User: The target is a chorismate mutase domain-containing protein from Fructilactobacillus lindneri.

Target sequence: MSELNAWRTQIDEIDEQLLTLLHQRFKIAQEIARYKQHHQLPILNQGREMEVLQHVNLATTDASEQEHLSSIYQKIMAETRQSETDKGE

Starting nanobody, numbered sequentially along the chain: QVQLQESGGGLVQAGGSLRLSCAASGTTDGILLMGWYRQAPGKEREFVAAIISSGYSKYADSVKGRFTISRDNAKNTVYLQMNSLKPEDTAVYYCAVQRLNEVTQKISRYWGQGTQVTVSS

Co-folded model of the target and the binder:
């Protein structure tokens, strides 16, 4: 079982990095939302979200990975929009 | 639904050139990625090139420097310029499109029927 424990340790280290990057991404998204509110711009930008998904799909050539990464990024963007709406209290 | 119409395949001698086209029609809003794959007899389908609406593109190592992908966003058409063709490029070339359905939020992949490219030595 030492191989399995080593792989789980590697995943744990990767997950720490992912969480740091996601936190930073949410923080930047909050700054963008505040800027948009100050300048009376719409919160949702479907053109920008389409660009993000385009780059996600270009990042790999494996069809299954493209599907999984696209689904993950759709969720990231959806939670980001929900977070911005909740903070507008 | 996306319908894909491929053209431009054929027989060419080694060192020659061909230009493939693939026009997407039907429900074409939400196209994320357009690209080309190929499949030689007895081999797995392999990636050739892909492009997004901004013009950013990616190529398989085996075709870099010889093939150029481009697209016309207004016509929803993708092109593959294939130069310095080799017998190893002989394959059926498939157009592929990924599209986001904005109503359902589902991402779907569509394939063309394929076009034969044969490179003789």
């Amino acid at each position: 079982m030492s191989e399995l424990n080593a792989w789980r340790t590697q995943i744990d280290e990767i997950d720490e990095q992912l969480l740091t990057l996601l936190h930073q991404r949410f923080k930047i998204a909050q700054e963008i939302a505040r800027y948009k509110q100050h300048h009376q711009l719409p919160i949702l930008n479907q053109g920008r979200e389409m660009e993000v998904l385009q780059h996600v799909n270009l990042a790999t050539t494996d069809a299954s990975e493209q599907e999984h990464l696209s689904s993950i990024y759709q969720k990231i963007m959806a939670e980001t929009r929900q977070s911005e709406t909740d903070k507008g209290e | 639904q996306v319908q894909l119409q491929e053209s431009g395949g054929g027989l060419v001698q080694a060192g020659g050139s061909l230009r493939l086209s693939c026009a997407a029609s039907g429900t074409t809003d939400g196209i994320l990625l357009m690209g080309w794959y190929r499949q030689a007899p007895g081999k797995e389908r392999e990636f050739v090139a892909a492009i997004i609406s901004s013009g950013y593109s990616k190529y398989a190592d085996s075709v870099k420097g010889r093939f150029t992908i481009s697209r016309d966003n207004a016509k929803n058409t993708v092109y593959l310029q294939m130069n310095s063709l080799k017998p190893e490029d002989t394959a059926v070339y498939y157009c592929a499109v990924q599209r986001l359905n904005e109503v359902t939020q589902k991402i779907s992949r569509y394939w063309g029927q394929g076009t034969q490219v044969t490179v003789s030595s």

Expert: All structures here are computed, as is every verdict on whether a change strengthens, weakens or maintains binding; none is measured.

User: What does Ser57→Gln do in the nanobody's CDR2?

Expert: The score is essentially unchanged, so the starting design remains the incumbent, the best so far. Serine and glutamine both only graze target Leu58. Binder Tyr37 gains a hydrogen bond to the backbone of target Thr61, without evident benefit.

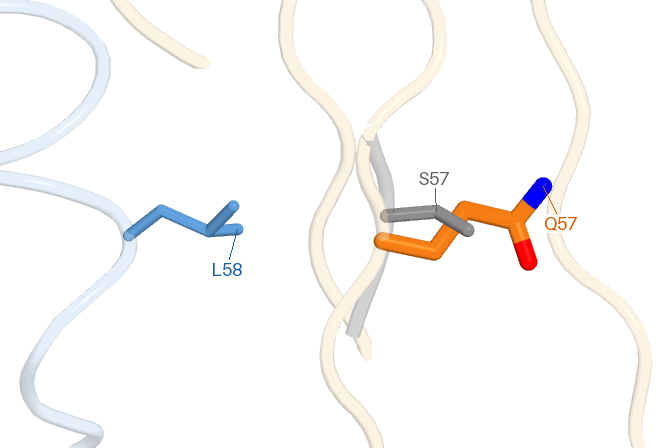
Ser57→Gln near target Leu58, with the old side chain gray, the new one orange and target residues blue. Each close-up shows one of several predicted models, with close polar atoms joined by dashes; the text goes by what most predictions agree on, which may be fewer bonds.

User: What about Ile51→Pro/Tyr56→Phe, also in CDR2?

Expert: The calculation strongly disfavors the pair and yields no reliable complex. In the incumbent, Ile51 skims target Leu58 and Tyr56 rests against target His55. Proline removes a backbone hydrogen-bond donor and phenylalanine removes a hydroxyl, but their effects cannot be separated.

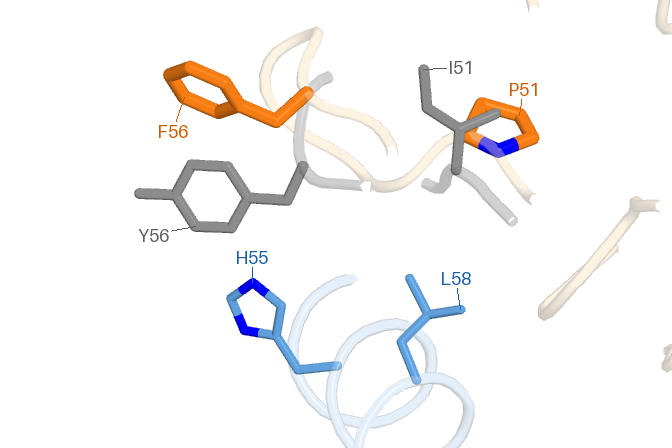
Ile51→Pro/Tyr56→Phe with target His55 and Leu58.

User: How does Gly30→Tyr/Arg109→Ile fare?

Expert: It scores about level, and the incumbent stays. In CDR1, tyrosine packs against target Met50, which glycine hardly reached. In CDR3, isoleucine keeps arginine's contact with target Ala63 but cannot replace its hydrogen bond to target Gln66. Binder Tyr37 and Ile107 also pick up contacts, so gains and losses may cancel.

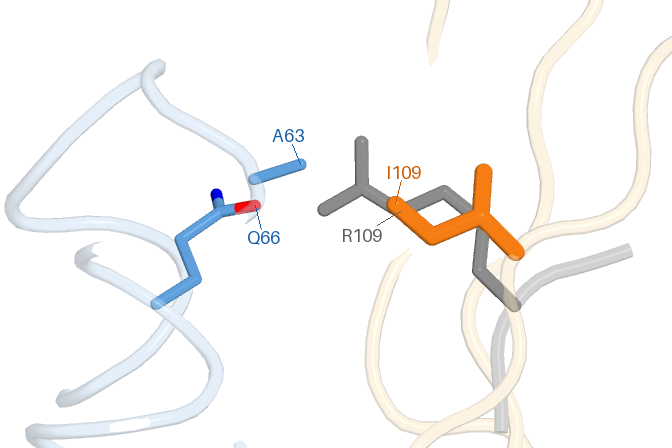
Arg109→Ile beside target Ala63 and Gln66.

User: And Leu100→Tyr in CDR3?

Expert: The calculation has no real preference, so leucine stays. It lightly brushes target Met50, Leu53 and Gln74, whereas the larger tyrosine settles against the first two. An aromatic ring suits those hydrophobic neighbors, yet the added packing brings no predicted advantage.

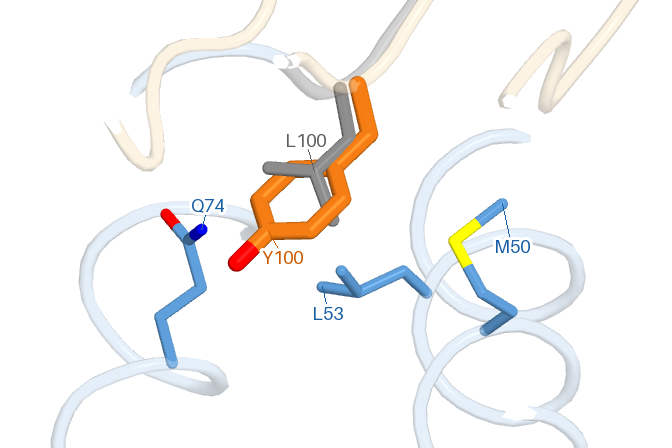
Leu100→Tyr with target Met50, Leu53 and Gln74.

User: What happens with Lys106→Arg in the same loop?

Expert: The modelled interface improves, making this the new incumbent. The contacts do not explain why: neither positively charged side chain touches the target consistently, and binder Arg109 actually loses its packing against target Ala63.

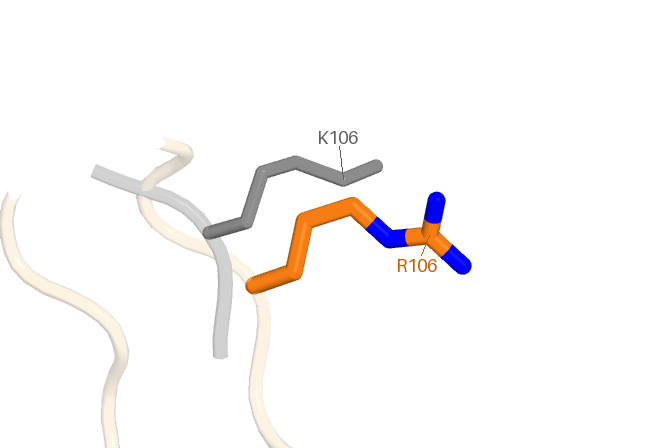
Lys106→Arg, with no target residue close enough to be drawn.

User: With Arg106 in place, what does Ile51→Leu do?

Expert: It is inferior by the score and is dropped. The isoleucine makes only marginal contact with target Leu58, yet its isomer leaves the docking uncertain. This position usually faces a nanobody's core, so its branched shape may support CDR2 from within.

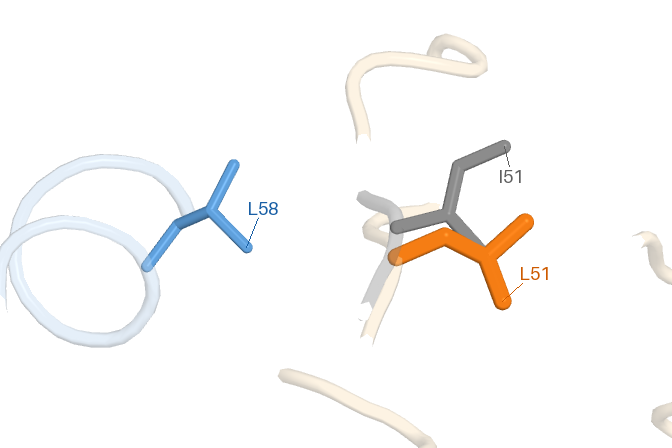
Ile51→Leu near target Leu58.

User: What comes of Leu32→Asn/Gln98→His?

Expert: The modelled interface deteriorates sharply, with no dependable binding mode left. In the incumbent, Leu32 of CDR1 lies against target Met50, Leu53 and Gln54, while Gln98 of CDR3 hydrogen-bonds to target Gln66. Polar asparagine seems ill suited to that largely hydrophobic patch, and histidine has a different reach from glutamine. Either could be responsible.

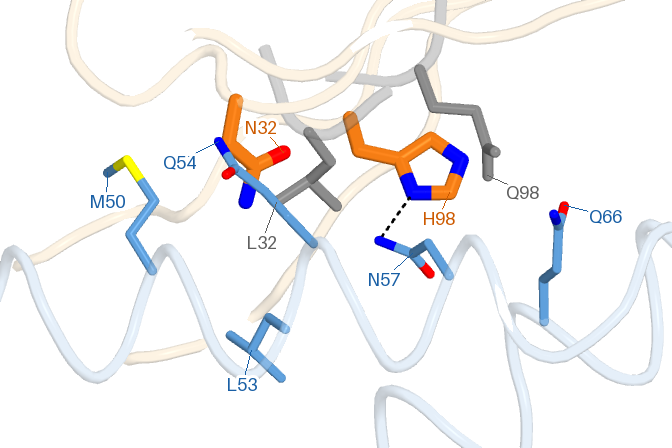
Leu32→Asn/Gln98→His with target Met50, Leu53, Gln54, Asn57 and Gln66.

User: How about Ile52→Tyr/Ser57→Leu in CDR2?

Expert: This pair is far inferior by the score, and its placement on the target is unreliable. Binder Ile52 normally fits against target Gln54, His55 and Leu58, where a bulky ring might not find room. The peripheral binder position 57 tolerated glutamine, which casts suspicion on the tyrosine, although leucine there is not tested alone.

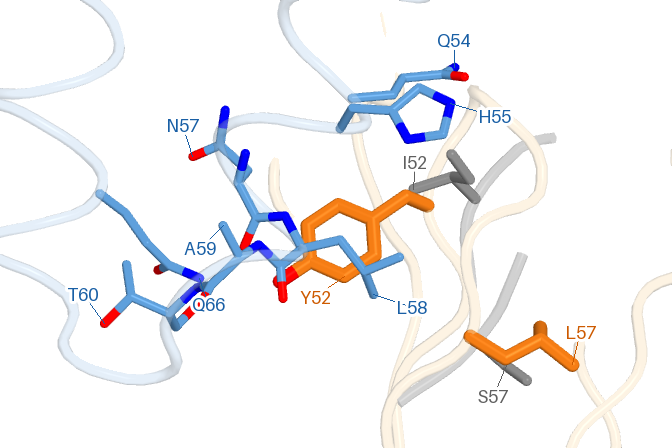
Ile52→Tyr/Ser57→Leu laid onto the earlier design's pose, with target Gln54, His55, Asn57, Leu58, Ala59, Thr60 and Gln66.

User: What is the result of Ile51→Trp?

Expert: It is heavily disfavored by the calculation, and no convincing complex emerges. Losing isoleucine's faint touch on target Leu58 hardly accounts for that. Together with the leucine and proline variants, it suggests that this position needs isoleucine's particular shape to hold CDR2 in place.

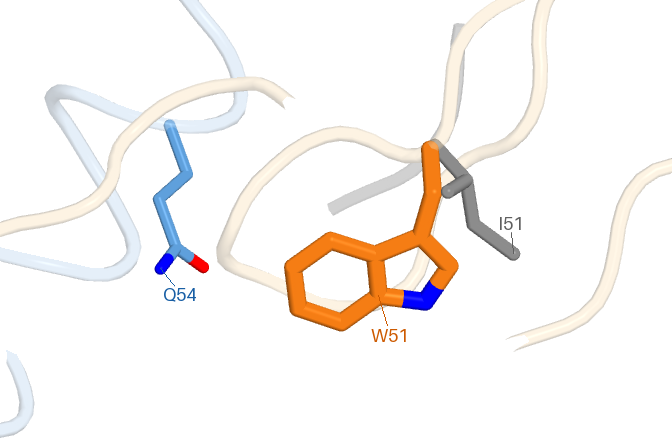
Ile51→Trp laid onto the earlier design's pose, with target Gln54.

User: And Lys58→Glu/Glu102→Gly?

Expert: The modelled interface deteriorates, so the incumbent stands. In CDR2, glutamate still packs against target Leu58 but loses lysine's hydrogen bond to the backbone of target Ala59, plausibly because a carboxylate cannot donate to a carbonyl. In CDR3, glycine gives up a slight contact with target Met50. New contacts from binder Tyr37, Ile107 and Arg109 do not compensate, and neither substitution is isolated.

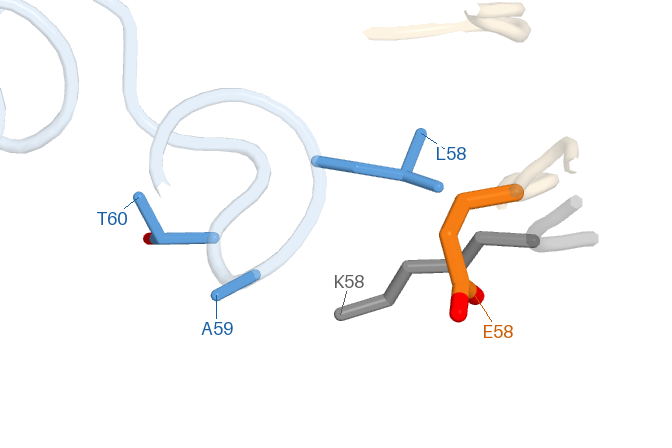
Lys58→Glu with target Leu58, Ala59 and Thr60.

User: What does Gly30→Leu/Lys58→Arg give?

Expert: The calculation favors it, and both substitutions join the incumbent. Leucine supplies hydrophobic packing on target Met50, while arginine preserves both the contact with target Leu58 and the bond to target Ala59's backbone.

CDR3 also engages target Glu67: binder Arg106 packs against it and forms a salt bridge, and binder Ile107 bonds to it through its backbone. Binder Leu32 loses contact with target Gln54. The gain cannot be assigned to either substitution alone.

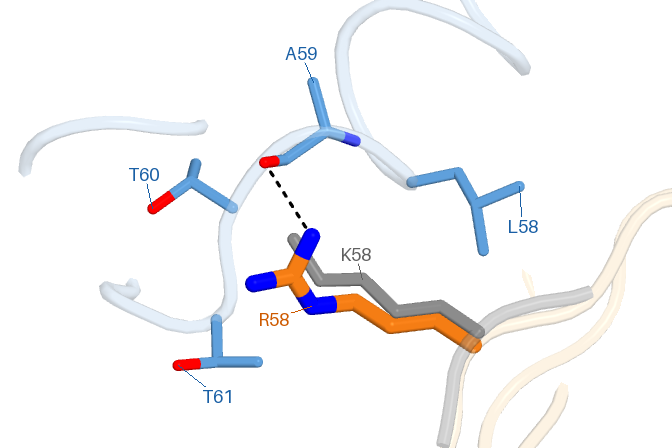
Lys58→Arg with target Leu58, Ala59, Thr60 and Thr61.

User: From there, what about Ile52→Thr/Arg58→Gly?

Expert: The score is far inferior, and the nanobody has no well-defined position on the target. Threonine offers less hydrophobic surface to target Gln54, His55 and Leu58, while glycine removes the side chain that reached target Leu58 and Ala59. Weakening two contacts around the same target leucine may be too much.

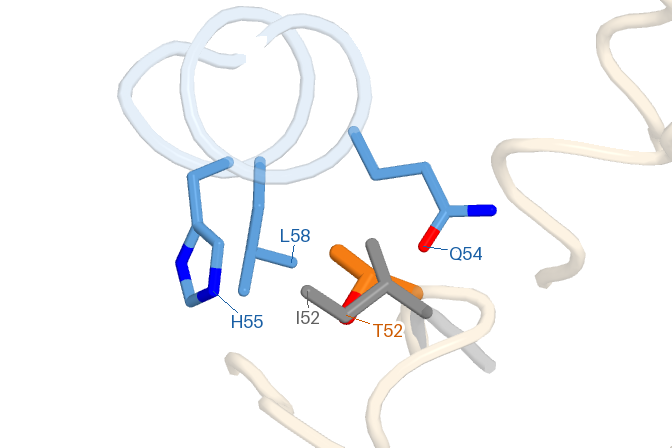
Ile52→Thr laid onto the earlier design's pose, with target Gln54, His55 and Leu58.

User: How does Ser53→Phe/Leu100→Val turn out?

Expert: The calculation disfavors it by a wide margin, giving no trustworthy arrangement. In CDR2, Ser53 hydrogen-bonds to target Gln54, which phenylalanine's bulky side chain cannot do. Binder Leu100 only skirts target Met50, Leu53 and Gln74, making the serine replacement the likelier cause, though valine may contribute.

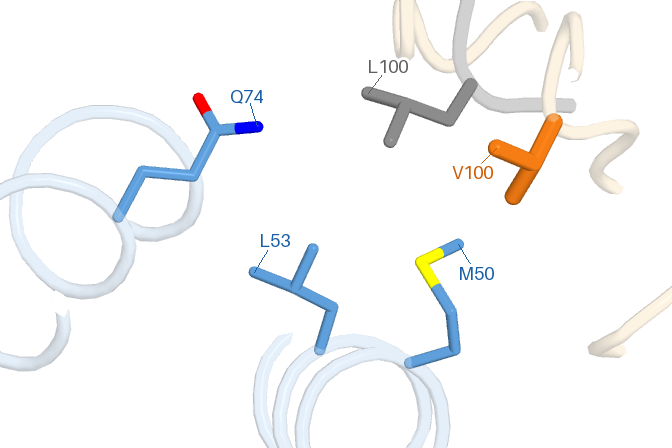
Leu100→Val with target Met50, Leu53 and Gln74.

User: What does Leu33→Ile do in CDR1?

Expert: It is inferior by the score and is not kept. Isoleucine retains leucine's packing on target Leu58, and both it and binder Leu32 gain contact with target Asn57. However, binder Arg106 and Ile107 lose their interactions with target Glu67. The different branching may shift the nanobody enough to disengage CDR3.

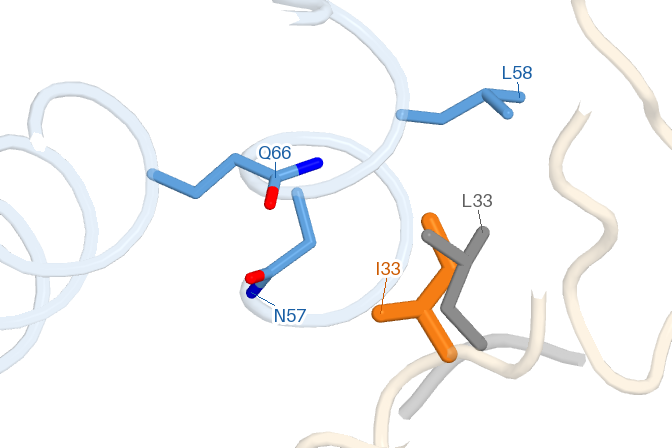
Leu33→Ile with target Asn57, Leu58 and Gln66.

User: And Leu33→Gly/Gln105→Lys?

Expert: The modelled interface improves, and the pair is carried forward. Glycine gives up the packing on target Leu58 and just grazes target Asn57. In CDR3, Gln105 hydrogen-bonded to target Gln74, and lysine now does so through its backbone.

Binder Leu32 trades target Met50 for Asn57, and binder Ser53 adds a backbone hydrogen bond to target Gln54. Less bulk at position 33 may let the loops settle differently, but the lysine could also matter.

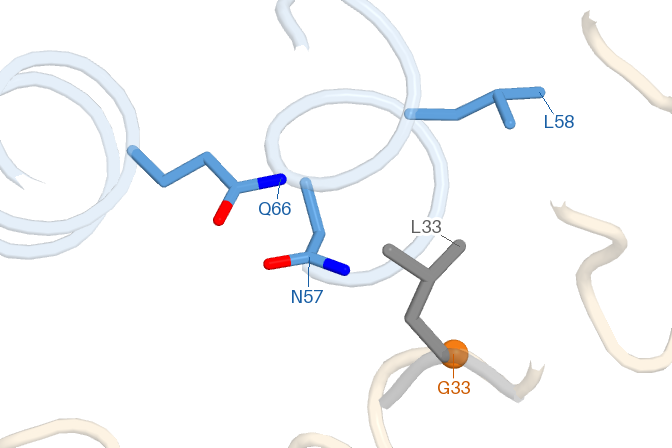
Leu33→Gly with target Asn57, Leu58 and Gln66.

User: What follows from Gly33→Ser?

Expert: This variant is superior by the score and becomes the incumbent. Serine hydrogen-bonds to target Asn57, which glycine scarcely touched, and binder Leu32 regains its packing on target Gln54. A small hydroxyl-bearing side chain seems to suit this spot, pairing with the target's amide without the bulk of leucine or isoleucine.

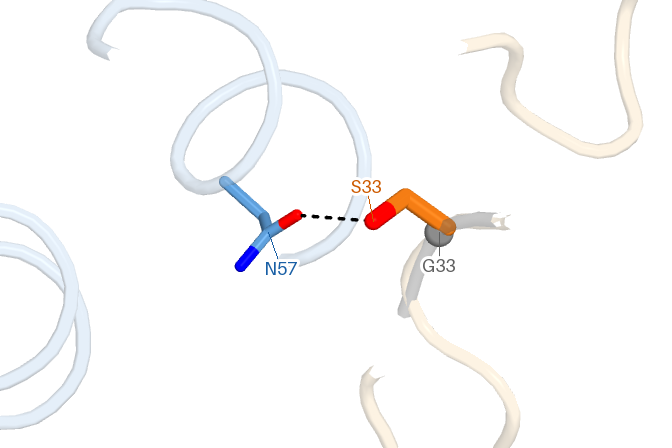
Gly33→Ser beside target Asn57.

User: What about Ile31→Val/Ile107→Leu?

Expert: The calculation disfavors the pair, so both isoleucines stay. In CDR1, valine keeps the backbone hydrogen bond to target Gln54. In CDR3, leucine keeps the packing on target Gln66 and Glu67 and the backbone bond to the latter, and also reaches target Ser70.

The losses lie elsewhere. Binder Gln98 now packs against target Asn57 instead of hydrogen-bonding to it, and binder Arg109 loses its packing and hydrogen bond with target Ala63. These may explain the decline, though which substitution causes them is unclear.

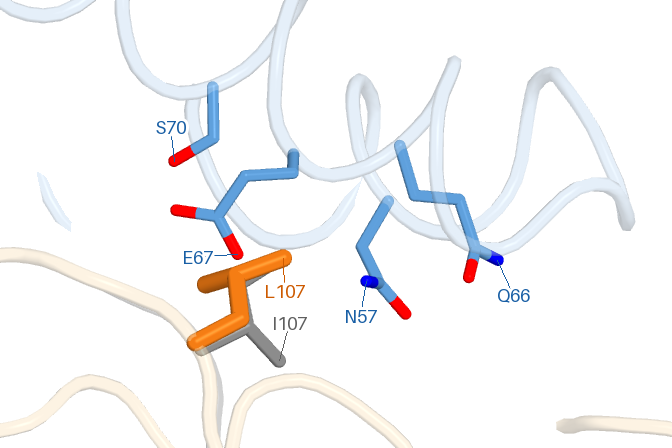
Ile107→Leu with target Asn57, Gln66, Glu67 and Ser70.

User: Which design comes out best overall?

Expert: It is the one carrying Gly30→Leu/Leu33→Ser/Lys58→Arg/Gln105→Lys/Lys106→Arg. It is far superior to the start by the score, and its interface is predicted with confidence.

Final sequence: QVQLQESGGGLVQAGGSLRLSCAASGTTDLILSMGWYRQAPGKEREFVAAIISSGYSRYADSVKGRFTISRDNAKNTVYLQMNSLKPEDTAVYYCAVQRLNEVTKRISRYWGQGTQVTVSS

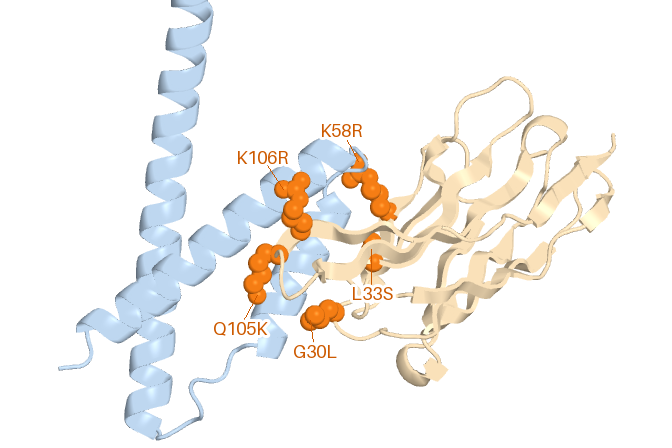
The final complex, with the target pale blue, the binder pale orange and side chains that differ from the start as orange spheres.

User: What does this target want from a binder?

Expert: The predictions favor hydrophobic packing along the target helix from Met50 to Leu58. Binder Leu30 and Leu32 cover the Met50 end, while Ile52 and Tyr56 sit around target His55, with Ile52 also meeting target Leu58. Framework Phe47 rests on Thr61 in the following target loop.

Polar partners complete the modelled site. Target Gln54 bonds to binder Ser53 and the backbone of Ile31, and target Asn57 pairs with binder Gln98 and a small polar residue, Ser33. A long hydrogen-bond donor such as arginine at binder position 58 reaches the backbone of target Ala59. On the next target helix, binder Arg106 and Ile107 engage Glu67, Arg109 holds Ala63 and Gln66, and the backbone of Lys105 meets Gln74.

The predictions argue against replacing binder Ile51 or placing isoleucine at position 33. They also caution against disturbing binder Leu32, Ile52, Ser53 or Gln98, or putting glutamate or glycine at position 58, although that evidence comes from paired substitutions. Extra packing alone, as with binder Tyr100, need not raise predicted affinity, and the calculation tends to favor changes that leave the surrounding hydrogen bonds intact.